User: Which surface of this tail assembly chaperone, from an unclassified Caudoviricetes phage, does my 94-residue minibinder cover?

Target: MKTFTDEQVTEAIERVVADRGEDYVYDNGRNKKWEQGCFYASKDGESPSCVVGFVVNALNPEAFRKIVEVEIGGGASFDVQDALAYTDGELNISTEARRALQKAQDEQDGGKPWGDALASYKAVLGDSGALDDGQDDACDCGCLDVEP

Starting binder: PSEEDYREMELLLERIARAKTDKEIAKQVAKLMIKIEKATEGESPYEARRIQQRYIARIYYILLKKGLDMEDLREMMKRYGEYEVYERFMRRAQ

Modelled complex:
């Protein structure tokens, strides 16, 4: 059983995007029209491919290998919730982090650069702390006046 | 697919997970494949394929926990009279 905090997940996706470059537009390396979207691993299964695959491998390579086994042996195009389930408890993260990773995957699959995927991850996670602070405290000191 | 469709598909997955014989596996997987085909009739071709592939991965994961793979499933479904369901479903999901 391996549990990771939202901060650990965020640091991992930030590092993944920084390493590849925020302008990178995902290419899954497949050319069949029904092989669109995220593949967690390269075709040979030896390296990560999509942004979520890189994040999982950075956090726990064993979790990554378990995902790859299902992807190669069974089928592709499964979402982050399924991918995490396939790790058999080797990568446990919050519901919010899962949803944020799913949004990053959706942006990537829609052709957005990984910098945009990271921004969307952060927006879903609610890590613009100003929104949390503003809605409850500092902005509520003034921002409840502008209730949307 | 409707929320009822998803609930029914999830119940069929649970039946596959609990199946103890090759025949039960073959029959329950066939029921799930037919249900998925019906539940995705109203979806775009892209979305239907995404759903179908997602459930193939889920079936495969259940098979892995039983020590089986997709080739074993194909042979079971052939043996127990469900080969046309298997072939049709797998062809559509590609």

Reply: It lies mainly with its third helix across the target's glycine-rich stretch, Gly73 to Gly75, and the neighbouring Val70, Ser77, Phe78 and Tyr86. The target's acidic Glu69, Asp79, Asp82 and Asp88 surround this patch, and its Trp34 sits in a separate loop. Every structure and every effect on binding described here is computed, not measured.

User: What does Arg49Pro do in the binder's third helix?

Reply: Predicted affinity increases greatly. Arg49 only grazes the target's Trp34, and proline makes no lasting contact, so the contacts don't explain the gain. This design becomes the baseline.

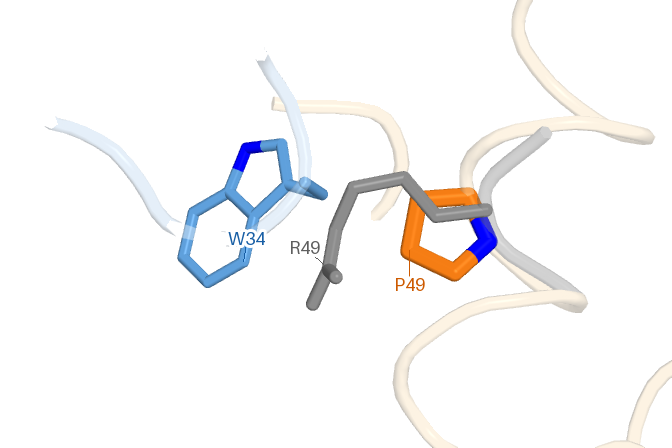
Arg49Pro beside the target's Trp34, with the old side chain gray, the new one orange and target residues blue. Only one of the repeated predictions is pictured each time, with dashes for its possible hydrogen bonds; the text counts only contacts that most of the models share.

User: And Lys65Glu, further along that helix?

Reply: It is predicted to impair binding severely. Lys65 forms a salt bridge with the target's Asp88, whereas the mutant has no reliable docked position. Reversing the charge probably turns attraction into repulsion, so the baseline keeps its lysine.

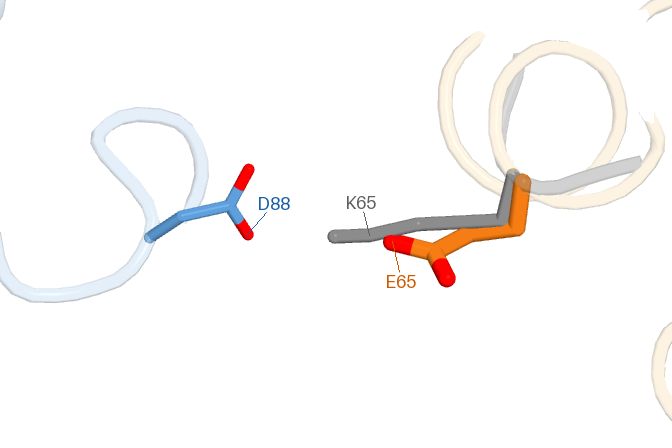
Lys65Glu near the target's Asp88, overlaid on the baseline pose.

User: How do Ala57Leu, Leu64Lys and Gln94Arg fare together?

Reply: Predicted affinity decreases sharply, and the binder's placement becomes uncertain. In the baseline, Ala57 nestles against the target's Phe78 and Tyr86, Leu64 rests on its Glu69, and the terminal Gln94 brushes its Trp34. Leucine may be too bulky for the alanine's space, but this design cannot separate the mutations. None is kept.

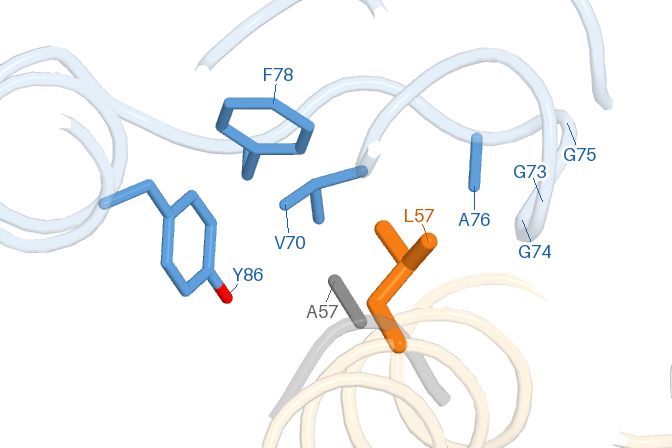
Ala57Leu among the target's Val70, Gly75, Phe78 and Tyr86.

User: What about Tyr60Arg?

Reply: This mutation is predicted to impair binding greatly. The ring of Tyr60 lies over the target's Val70, Gly73 and Gly74, and with arginine no dependable pose emerges. Glycines leave the backbone exposed, which plausibly suits a broad aromatic ring better than a flexible, charged chain. Tyrosine stays.

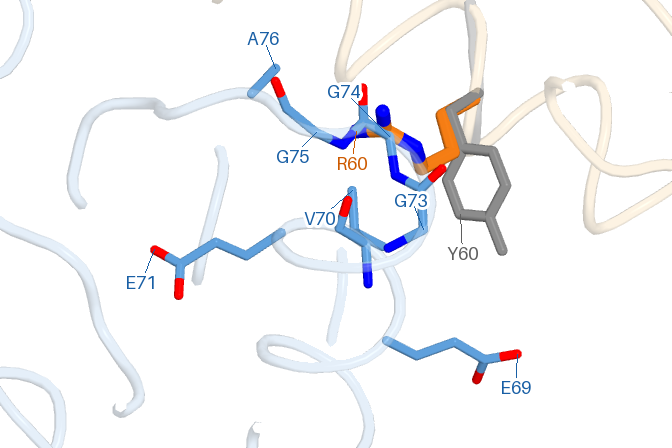
Tyr60Arg by the target's Val70, Gly73 and Gly74, overlaid on the baseline pose.

User: What happens with Leu64Ile?

Reply: Predicted affinity decreases. Leu64 sits against the target's Glu69, which isoleucine hardly reaches. The two are equal in size, but isoleucine branches closer to the backbone, so shape is the likely difference. The baseline is unchanged.

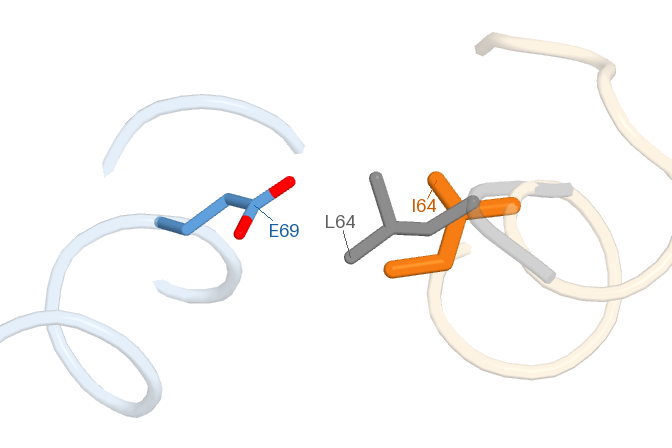
Leu64Ile next to the target's Glu69.

User: And Arg58His, also in the third helix?

Reply: There is a large decrease in predicted affinity. Arg58 makes a salt bridge with the target's Asp82; histidine instead hydrogen-bonds to its Tyr86. Elsewhere, the binder's Tyr46, Arg50 and Arg54 gain contacts with the target's Lys33, Gln36 and Ala76, respectively, while the binder's Ile56 leaves Ala76. These gains apparently cannot make up for exchanging a charge pair for a short, mostly neutral side chain. Arginine remains.

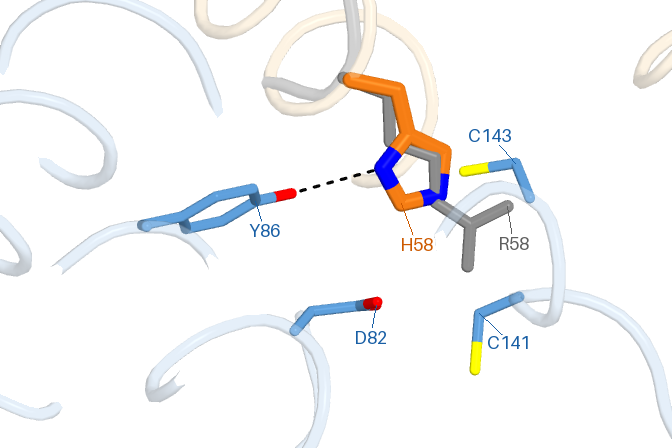
Arg58His near the target's Asp82 and Tyr86, with the old binder overlaid on the new pose.

User: What does Gln53Val do?

Reply: Valine is predicted to impair binding heavily. Gln53 leans on the target's Ala76 and hydrogen-bonds to both the backbone and side chain of its Ser77. The mutant cannot be placed with confidence, perhaps because valine lacks the reach and the amide to engage this loop. The baseline retains glutamine.

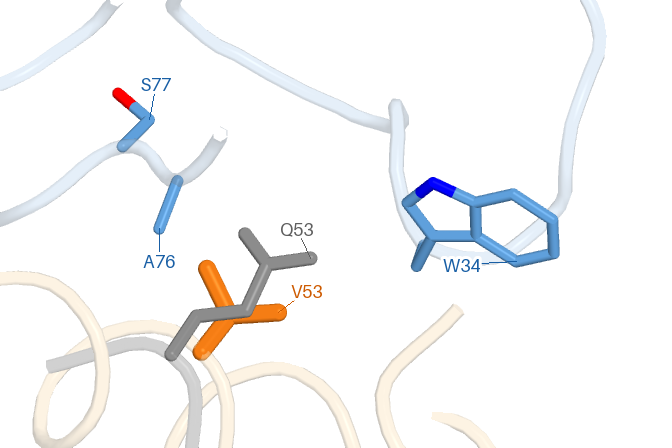
Gln53Val by the target's Trp34, Ala76 and Ser77.

User: How about Gln94Trp, at the binder's C-terminus?

Reply: Predicted affinity decreases with this design. Tryptophan does press against the target's Trp34, which glutamine only skims, but the binder's Gln53 loses its hydrogen bond to the target's Ser77 side chain. The extra packing may come at the expense of fit elsewhere, and it is not carried forward.

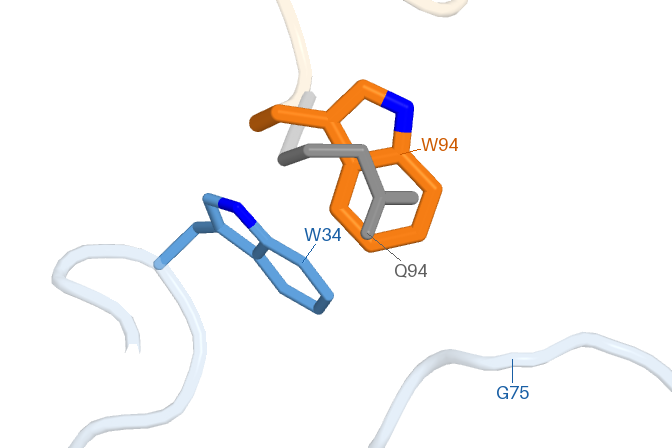
Gln94Trp near the target's Trp34 and Gly75.

User: Suppose Asp22Glu and Ala26Val are combined with Arg58His?

Reply: The combination is predicted to impair binding greatly, leaving no trustworthy pose. The binder's Asp22 and Ala26, in its second helix, have no persistent contact with the target, while Arg58 pairs with the target's Asp82. Arg58His alone already causes a large predicted loss, so it could account for this one. The baseline stands.

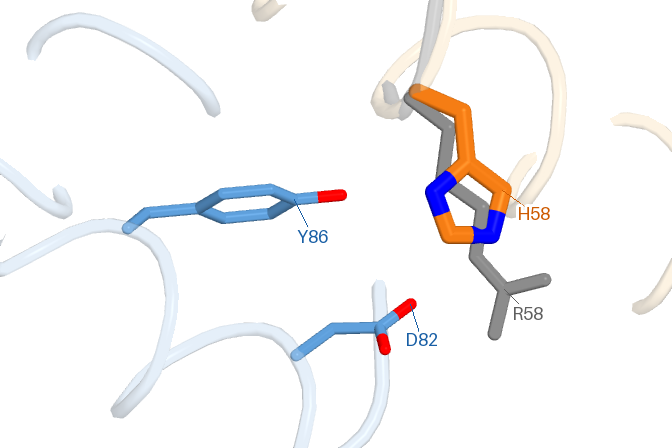
Arg58His by the target's Asp82 and Tyr86, overlaid on the baseline pose.

User: What comes of Tyr60Met, Ala93Lys and Gln94Glu?

Reply: Predicted affinity decreases steeply, and the modelled docking is unreliable. Tyr60 covers the target's Val70, Gly73 and Gly74, whereas the binder's Ala93 and Gln94 only glance off the target's Trp34. Losing the ring is a plausible cause, consistent with Tyr60Arg, though the other mutations may contribute. All are discarded.

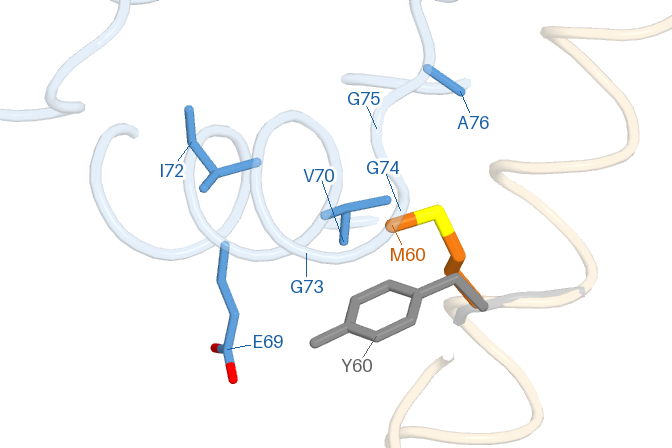
Tyr60Met over the target's Val70, Gly73 and Gly74, overlaid on the baseline pose.

User: And Arg54Gly, Ile56Trp and Arg58Glu, all in the third helix?

Reply: Together they are predicted to impair binding severely, with no convincing arrangement of the complex. In the baseline, Arg54 lightly touches the target's Ser77, Asp79, Asp82 and Tyr86, Ile56 meets its Ala76, and Arg58 bridges to its Asp82. Glycine could loosen the helix, tryptophan could crowd the loop, and glutamate could repel the aspartate. Their shares are unknown, and none is adopted.

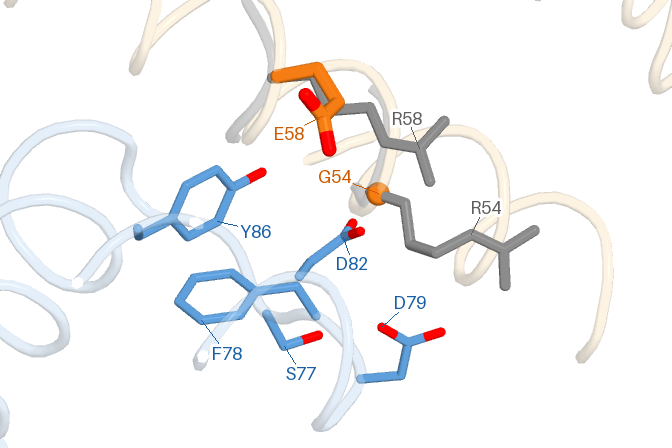
Arg54Gly and Arg58Glu near the target's Asp79, Asp82 and Tyr86, overlaid on the baseline pose.

User: What does Pro49Tyr do?

Reply: Predicted affinity increases. Where proline makes no stable contact, tyrosine packs against the target's Trp34, and the binder's Tyr46 now meets both that tryptophan and the target's Gln36. The binder's Gln53 trades its hydrogen bond to the target's Ser77 side chain for one to the Ala76 backbone, and the binder's Ile56 leaves Ala76. Aromatic packing around the tryptophan probably drives the gain. This is the new baseline.

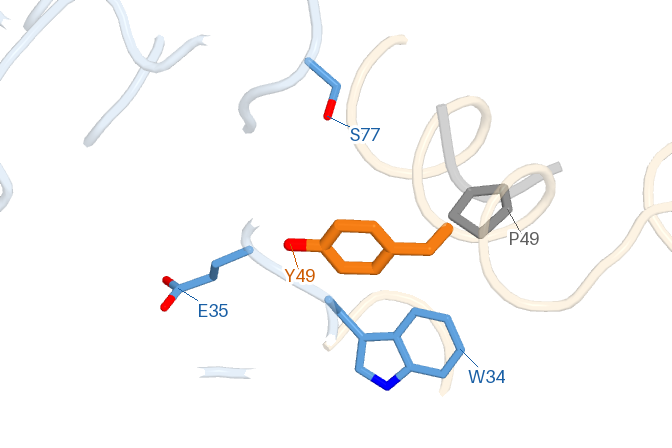
Pro49Tyr by the target's Trp34, Glu35 and Ser77.

User: How do Lys27Glu, Arg50Lys and Arg58Lys fare as a set?

Reply: They are predicted to improve binding. Binder position 27, in the second helix, has no sustained target contact before or after. Lys50 rests on the target's Ser77 as arginine does, and Lys58 preserves the salt bridge with its Asp82. These contacts leave the gain unexplained, and no single mutation can take the credit. All three enter the baseline.

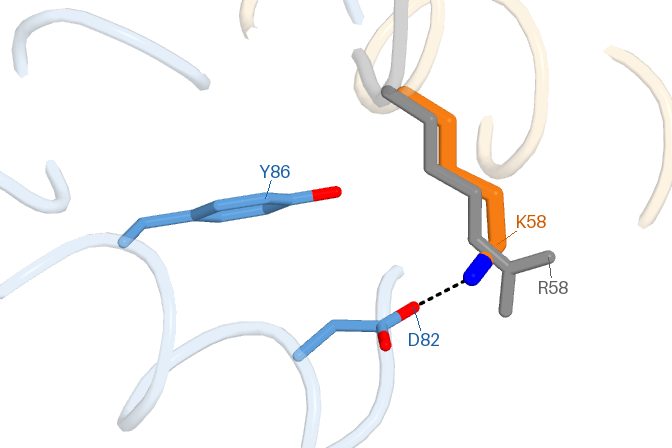
Arg58Lys beside the target's Asp82 and Tyr86.

User: And Tyr49Val?

Reply: With valine, predicted affinity decreases. Tyr49 lies against the target's Trp34, while the shorter side chain makes only faint contact. That supports the inference that the ring's reach and surface are useful here, and the baseline keeps tyrosine.

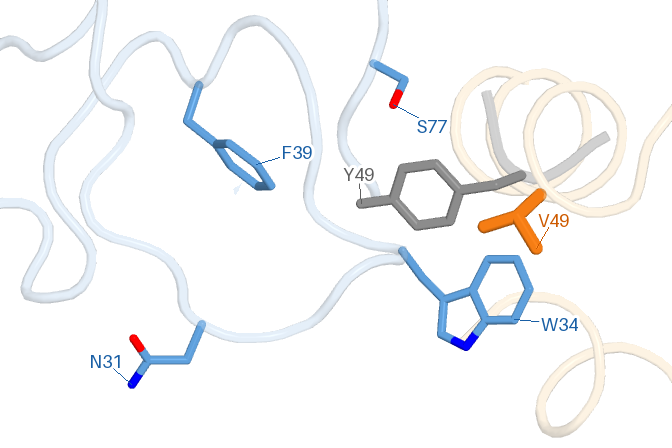
Tyr49Val near the target's Asn31, Trp34, Phe39 and Ser77.

User: What about Tyr61Leu?

Reply: Leucine is predicted to impair binding greatly. Tyr61 packs against the target's Tyr86 and hydrogen-bonds to its Asp88 and the backbone of its Ala85. The mutant finds no well-defined pose, probably because leucine offers neither the ring nor the hydroxyl. Tyrosine is retained.

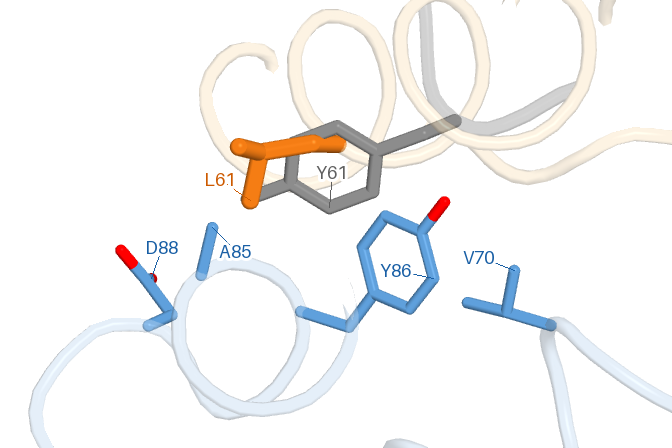
Tyr61Leu among the target's Val70, Ala85, Tyr86 and Asp88.

User: Which design is best overall?

Reply: The one that differs from the start by Lys27Glu, Arg49Tyr, Arg50Lys and Arg58Lys. Its predicted affinity is far higher than the starting binder's, and its interface is modelled with confidence.

Final binder: PSEEDYREMELLLERIARAKTDKEIAEQVAKLMIKIEKATEGESPYEAYKIQQRYIAKIYYILLKKGLDMEDLREMMKRYGEYEVYERFMRRAQ

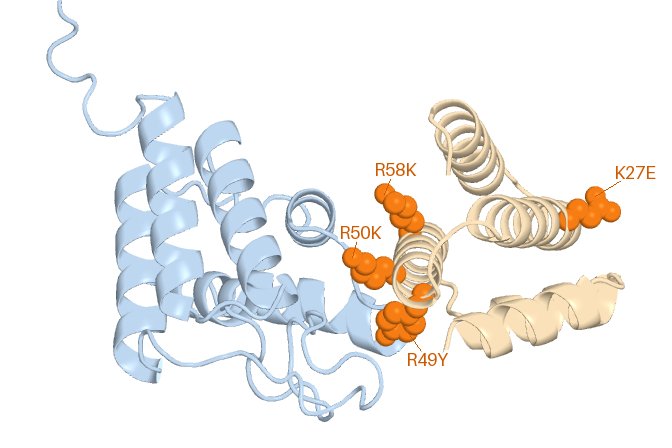
The final complex, with the target pale blue, the binder pale orange and side chains that differ from the start as orange spheres.

User: What does this target want from a binder?

Reply: The predictions favor one helix carrying aromatic and positively charged side chains. Tyr60 covers the target's Val70 and adjacent glycines, Tyr61 combines packing on the target's Tyr86 with hydrogen bonds to its Ala85 and Asp88, and Tyr49 joins the binder's Pro45 and Tyr46 around the target's Trp34. Lysine or arginine at binder position 58 pairs with the target's Asp82, and Lys65 with its Asp88.

They also favor the binder's polar Gln53 against the target's Ala76 loop and its Leu64 against the target's Glu69. A small residue at binder position 57 seems to suit the target's Phe78 and Tyr86, though that position is never changed alone.

The predictions argue against removing the binder's tyrosine rings, giving up the positive charges that face the target's aspartates, placing valine at 53 or isoleucine at 64, and adding tryptophan at the C-terminus.